Shaping a minibinder for a bacterial anti-sigma factor antagonist

The target is a bacterial anti-sigma factor antagonist, or possibly one domain of it. Its site is a mostly helical surface with an adjoining loop, approached here by a 79-residue minibinder.

Target sequence: MLEINIKGNSDFSMCRPSGEIDAYTVDEFRDALSSLATVSKLLIDLSDVPFMDSAGLGALIGSIRKAGENNGQIVVSCERESLLGLLKTTGFDQIVTVTESVNDALDVLGESQDR

Starting binder: SEELRRRLRGVKAFRRFIISLYIRYERGRRGESDDEEDEELAELSGDEFDELFAEKFEILLRMQREAVELEEEEEEEEQ

Folding the sequences together gives this model.
Amino acid sequence: MLEINIKGNSDFSMCRPSGEIDAYTVDEFRDALSSLATVSKLLIDLSDVPFMDSAGLGALIGSIRKAGENNGQIVVSCERESLLGLLKTTGFDQIVTVTESVNDALDVLGESQDR
Amino acid sequence: SEELRRRLRGVKAFRRFIISLYIRYERGRRGESDDEEDEELAELSGDEFDELFAEKFEILLRMQREAVELEEEEEEEEQ
């Protein structure tokens, strides 16, 4: 089962899926990302995703591609070492900014806030 | 071993190919490329490209797993 938490507005949104992303769940992930295609700044936080297959990586590529078409900014954060390693070894970090924490991603997007 | 080193070189080469494919697609879609192959690639819709890219990632992940399995087998044989 995949749960997707989305918060924000057309200027800045955060998308945080929770659960495995595979052929069974990837349509939900893709639909969520599609709903965010025109947001000016998008943070995709994968820290609660224990597993992602090639279909999930394809959905991520689609989101990154659409952000580029709309002159939007997109950053991926992932605190989970296994998935972070997957993103690095596949070269994903060469086409999109990948950070090891949400705070770093917020810094990149210029959305850091003291609380 | 020579076999493991060959497989690892293949993984790195294919990863570079996949990354370049993304970059070339983006350039072709924006009309920023004079290359006929990039223009042909840009004829794919976004959805078609995303599927193609997912297929390439699946191949890359398989190549990486096979290289890891070979490395583990060689370590066990050395014990």

The binder begins with helices 1 and 3 against a hydrophobic patch formed by target L57, I61, F92 and I95, with target T89 and R65 as polar partners. All structures and outcomes here are model predictions, untested by experiment. Each design is compared with the parent sequence, the best found up to that point. Swaps are always in the binder, and target residues are labelled as such.

What happens with Y22->F and E26->M in helix 1? Y22 rests on target I61 and I95, while E26 only grazes target R65.

Result: The design is a better predicted binder and becomes the parent sequence. F22 adds target I64 and R65 to its contacts, and M26 lies against target R65 and G68. Nonpolar side chains probably suit the carbon stem of that arginine, though neither swap can be credited alone.

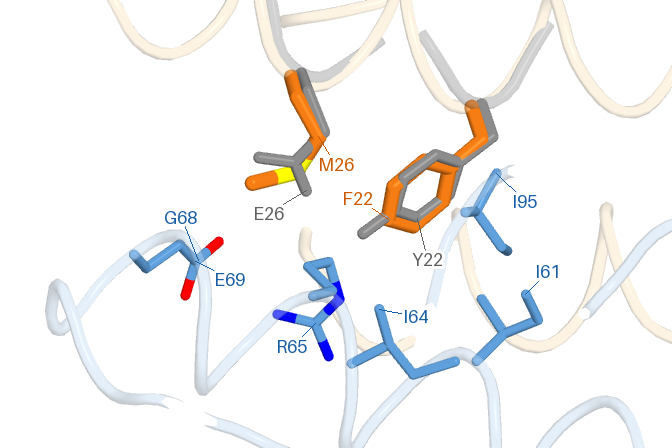
Y22->F and E26->M near target I61, I64, R65, G68 and I95, with old side chains gray, new ones orange and target residues blue. Throughout, dashed lines are the polar contacts of just the one model drawn; only those that persist from model to model count as bonds in the text.

How do R15->H, E58->R and Q64->W fare? R15 hydrogen-bonds to the target T89 backbone and leans on target T90 and G91. E58 and Q64 sit near target S54 and T89, respectively.

Result: This design ranks far worse and is dropped. H15 bonds to the target G91 backbone instead, while R58 and W64 make little contact. Losing the arginine's bond to target T89 may be part of the cost.

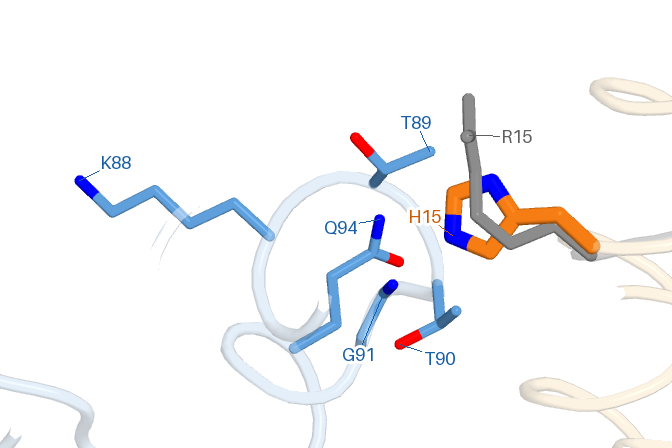
R15->H beside target T89, T90 and G91.

What about F57->L alone? This helix 3 phenylalanine touches target S54, L57, I61, T90 and F92.

Result: The design is predicted to bind more tightly, and the swap is kept. The leucine contacts just target L57 and F92. It may fit more comfortably, though the contacts alone don't explain the gain.

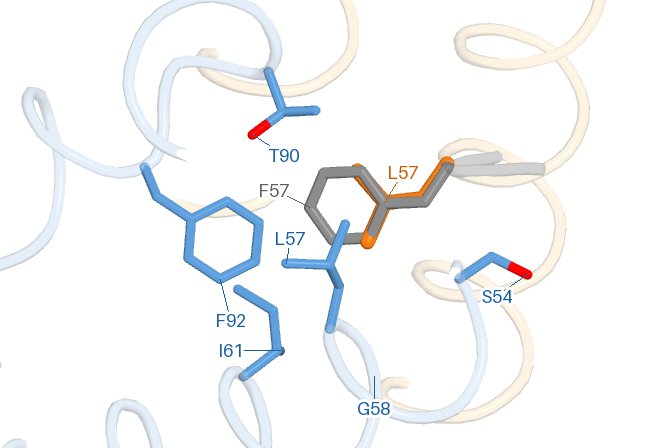
F57->L among target L57, I61, T90 and F92.

What does R15->W do, putting a large aromatic where arginine bonds to the target T89 backbone?

Result: The design is a far poorer predicted binder and is discarded. W15 settles against target L57, T90 and F92, the binder shifts, and binder L57 loses contact with target L57. The ring seems to compete for the patch that helix 3 occupies.

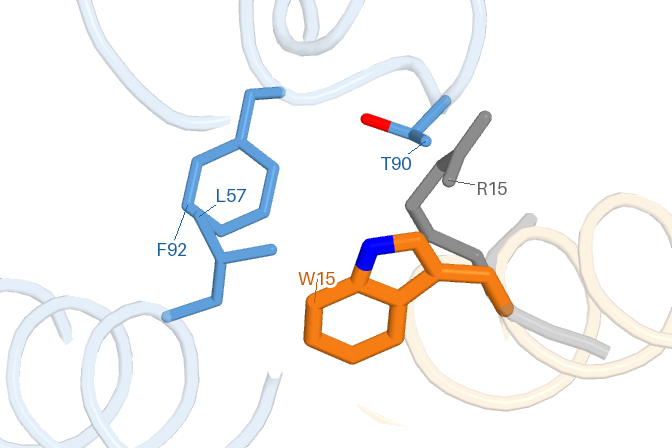
R15->W near target L57, T90 and F92, with the old binder laid onto the new pose.

How does the binder respond to I23->W and Q64->N? I23 has no lasting target contact, and Q64 only brushes target T89.

Result: It is expected to be a stronger binder, so both swaps carry forward. W23 reaches target I95, N64 nestles against target T89, and binder L61 moves from target S54 to target L86 and T90. Extra coverage at both edges of the site is a plausible reason.

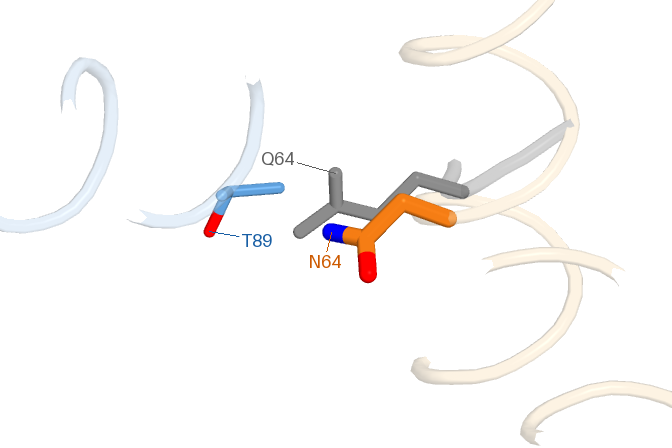
Q64->N beside target T89.

What follows from I19->V, E36->P and F53->M? I19 meets target G91 and Q94, F53 meets target I61, and E36 in helix 2 has no steady partner.

Result: The design ranks better and becomes the parent sequence. V19 and M53 keep the same partners, and P36 still has none. Binder W23 gains a hydrogen bond to the target Q94 backbone, and E58 now touches target S54. Smaller or more flexible side chains may let the helices settle.

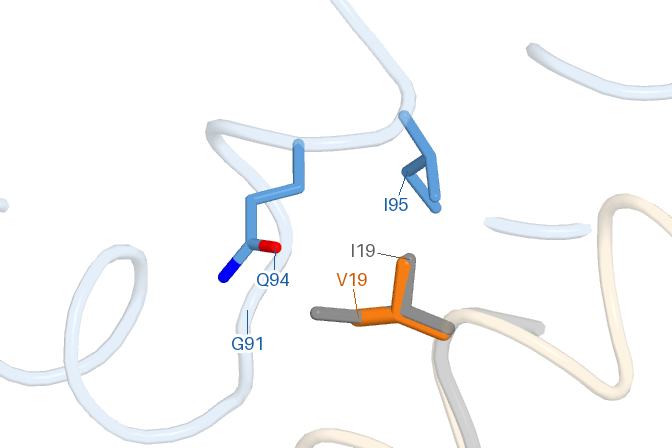
I19->V next to target G91, Q94 and I95.

What if the swaps are R15->Q and R30->N? R15 still holds the target T89 backbone, and binder R30 skims target G68.

Result: Predicted binding is about unchanged, and the parent sequence stays. Q15 keeps the backbone bond and adds a hydrogen bond to target Q94, while N30 has no lasting contact. A neutral hydrogen-bond donor can apparently stand in for arginine.

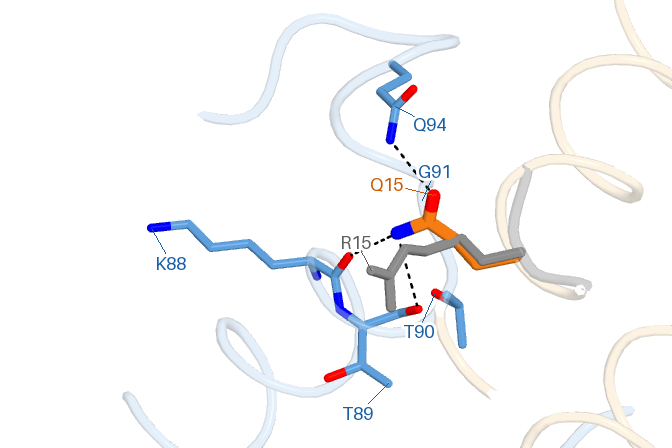
R15->Q near target T89, T90, G91 and Q94.

How do R15->M, V19->I and L57->I work together? R15 bonds to target T89, V19 touches target G91 and Q94, and binder L57 now contacts target L57, T90 and F92.

Result: The design is expected to be a weaker binder and is set aside. M15 stays on target T90 and G91 but cannot donate a side-chain hydrogen bond. I19 trades target Q94 for I95, I57 trades target T90 for S54, and binder W23 loses its backbone bond. The missing bonds are likely contributors.

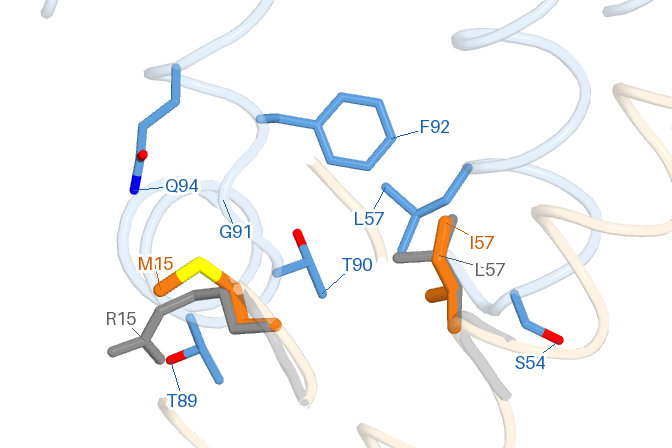
L57->I and R15->M near target S54, L57, T89, T90 and F92.

What comes of R15->E with L60->Y? Both old residues lean on target T90, and R15 also bonds to the target T89 backbone.

Result: The design is predicted to bind far more weakly and is not kept. E15 bonds to target Q94, and Y60 takes over bonding to target T89. Binder L61 and N64 lose their contacts. Glutamate cannot donate to a backbone carbonyl, and tyrosine may crowd its neighbors.

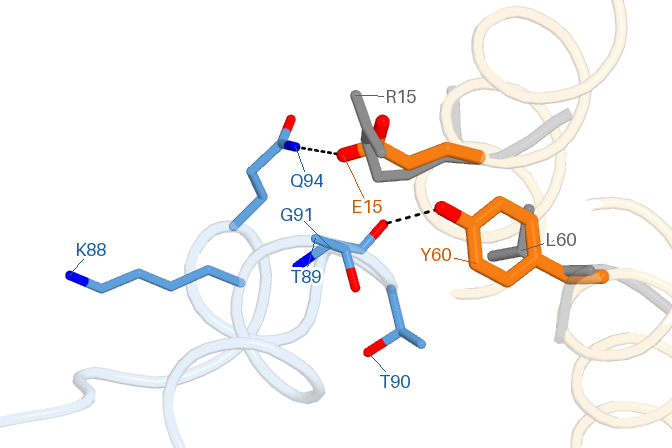
R15->E and L60->Y around target T89, T90 and Q94.

What is the effect of R15->K and M26->R? The old residues hold the target T89 backbone and cover target R65 and G68, respectively.

Result: The design ranks about level, leaving the parent sequence in place. K15 bonds to the target K88 backbone and R26 to the target I64 backbone, while binder F22 loses target R65. Lysine probably preserves the donor role at position 15.

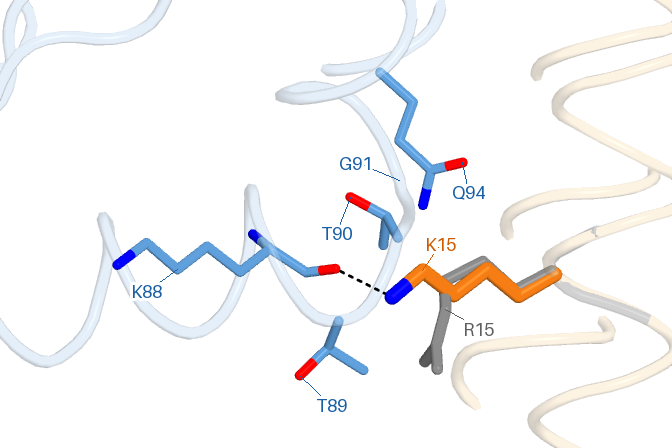
R15->K near target K88, T89 and G91.

Does F22->V change anything? The ring spans target I61, I64, R65 and I95.

Result: This is a poorer predicted binder, so F22 stays. Valine reaches only target I95. Binder W23 also loses its backbone bond, and M26 loses target R65. Valine seems too short to fill the space an aromatic ring covers.

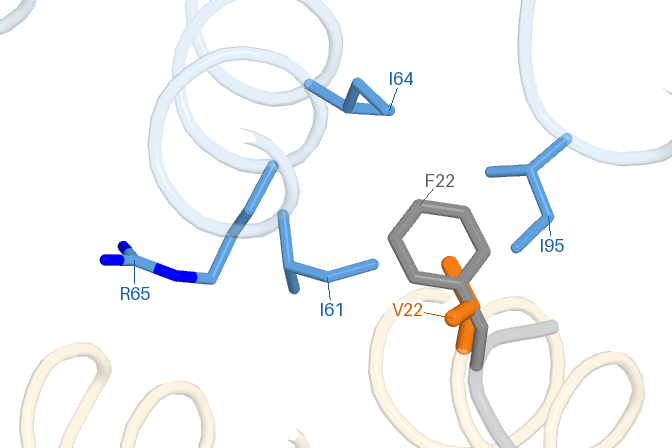
F22->V facing target I61, I64, R65 and I95.

What about D47->Y and A54->Q in helix 3? D47 is loosely near target R65, and A54 near target S54 and G58.

Result: Expected binding hardly moves, and neither swap is adopted. Y47 remains marginal, while Q54 lies against target S54 and A55. Contact on this rim apparently adds little.

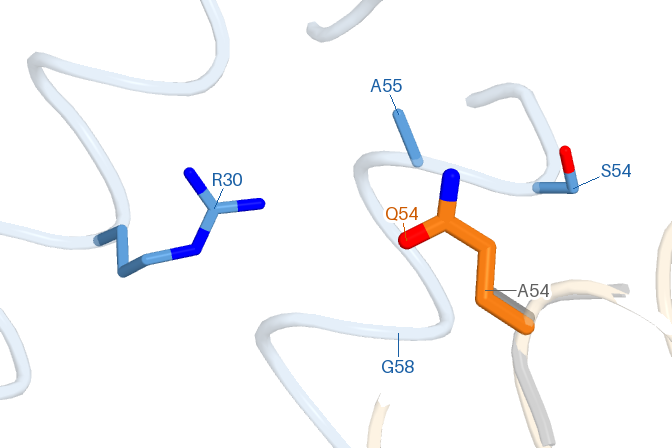
A54->Q near target S54, A55 and G58.

Where do F22->Y and L57->F lead, restoring the starting residues? F22 covers target I61, I64, R65 and I95, and binder L57 meets target L57, T90 and F92.

Result: The design ranks much the same, and the parent sequence stands. Y22 loses target I64, while F57 adds target I61. Leucine's earlier advantage may therefore depend on the surrounding residues.

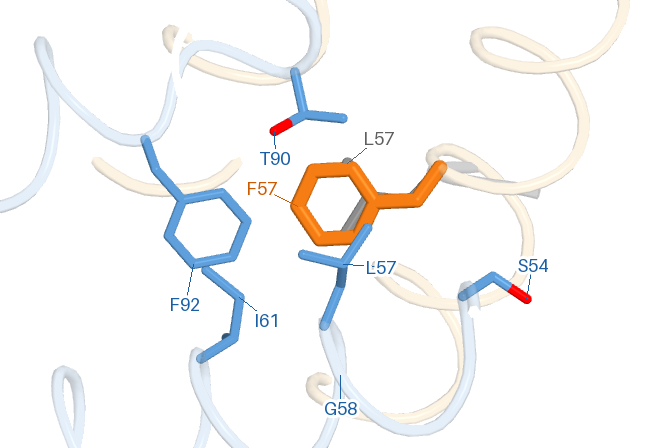
L57->F among target L57, I61, T90 and F92.

How do W23->Q, A54->Y and L61->Q fare? W23 bonds to the target Q94 backbone and covers target I95, A54 sits loosely by target S54 and G58, and L61 touches target T90.

Result: The design is expected to be a much weaker binder and is dropped. Q23 scarcely reaches target Q94, Y54 rests on target S54 and A55, and Q61 bonds to the target S54 backbone. The new contacts probably cannot repay the lost hydrophobic cover.

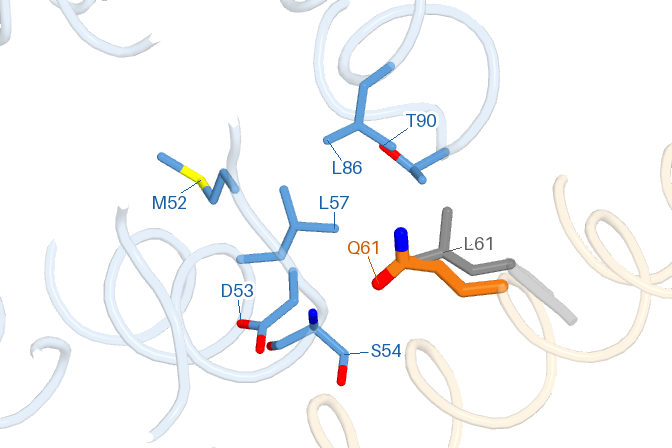
L61->Q near target S54, L86 and T90.

What happens with R15->K, D50->L and L57->I? R15 bonds to target T89, D50 forms a salt bridge with target R65, and binder L57 sits on target L57, T90 and F92.

Result: It ranks far worse and is discarded. K15 again bonds to target K88, I57 trades target T90 for S54, and L50 touches target G58 with no salt bridge. Since lysine was tolerated earlier, suspicion falls on the lost bridge and the isoleucine.

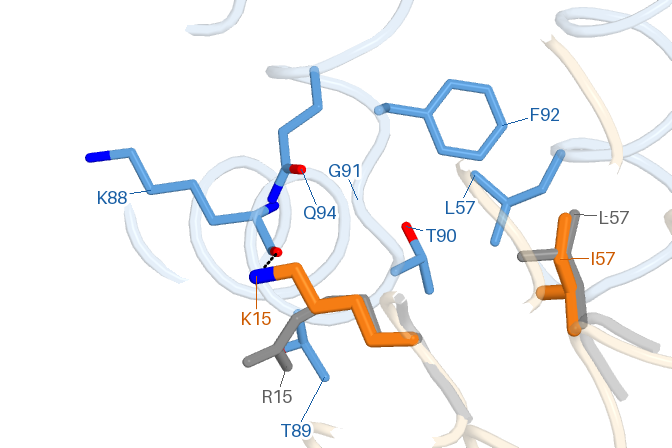
R15->K and L57->I near target L57, K88, T89 and F92.

And V19->I with D50->P? V19 meets target G91 and Q94, while D50 pairs with target R65.

Result: The design is predicted to bind more weakly, so the parent sequence remains. I19 keeps the same partners, and P50 touches target G62. Binder R29 pairs with target E69 but also comes close to the like-charged target R65. Losing the aspartate may hurt, as may proline in a helix.

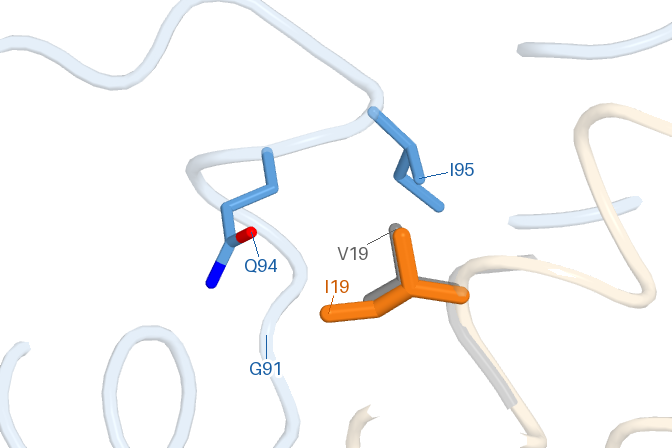
V19->I beside target G91, Q94 and I95.

What do E58->N and L61->F bring? E58 lies on target S54, and L61 on target T90.

Result: This design is a poorer predicted binder and is not kept. N58 retains its partner, while F61 contacts target L86 instead of T90. The ring may fit less well than leucine, but the swaps are not separated.

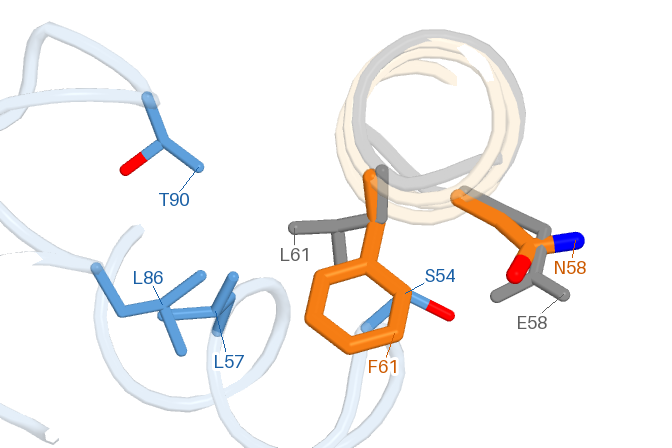
L61->F and E58->N near target S54, L86 and T90.

What does E58->W do at that contact with target S54?

Result: Predicted binding is essentially the same, and the swap is not adopted. W58 also rests on target S54, suggesting that this position tolerates very different side chains.

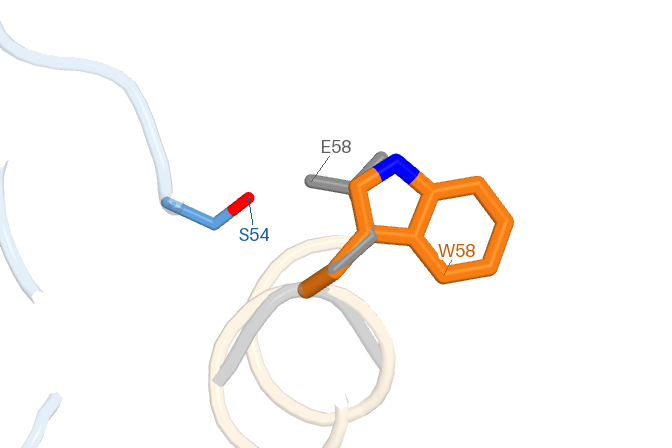
E58->W beside target S54.

The best design overall carries I19->V, Y22->F, I23->W, E26->M, E36->P, F53->M, F57->L and Q64->N. It ranks far better than the start, and its interface is predicted with confidence.

Final binder: SEELRRRLRGVKAFRRFIVSLFWRYMRGRRGESDDPEDEELAELSGDEFDELMAEKLEILLRMNREAVELEEEEEEEEQ

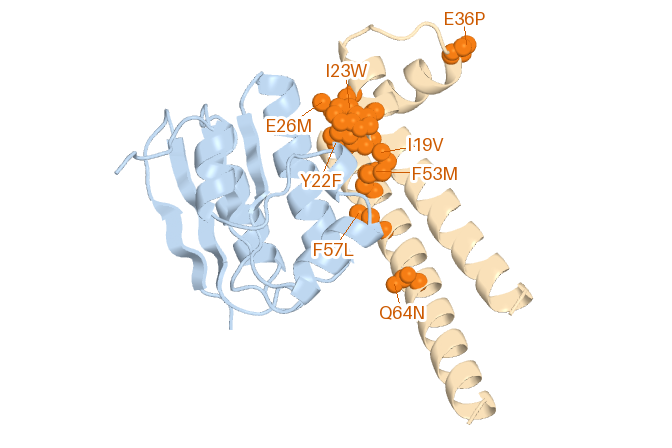
The final complex, with the target pale blue, the binder pale orange and side chains that differ from the start as orange spheres.

For this target, the predictions favor a hydrophobic center with polar anchors on either side. In helix 1, they favor an aromatic at 22 over target I61 and I95, with V19, W23 and M26 covering target G91, Q94, I95 and R65. In helix 3, M53 covers target I61, leucines at 57, 60 and 61 cover target L57, F92 and T90, and N64 meets target T89. Phenylalanine can also serve at 57. The favored anchors are an aspartate at 50 for target R65 and a flexible donor at 15 (arginine, glutamine or lysine) for the target backbone at K88 or T89. Position 58 appears permissive.

The clearest swaps to avoid are tryptophan at 15 and valine at 22. Designs with histidine, methionine or glutamate at 15, isoleucine at 57, or replacements for W23, D50, L60 or L61 also rank worse, though those swaps always come with others, so their individual costs are uncertain.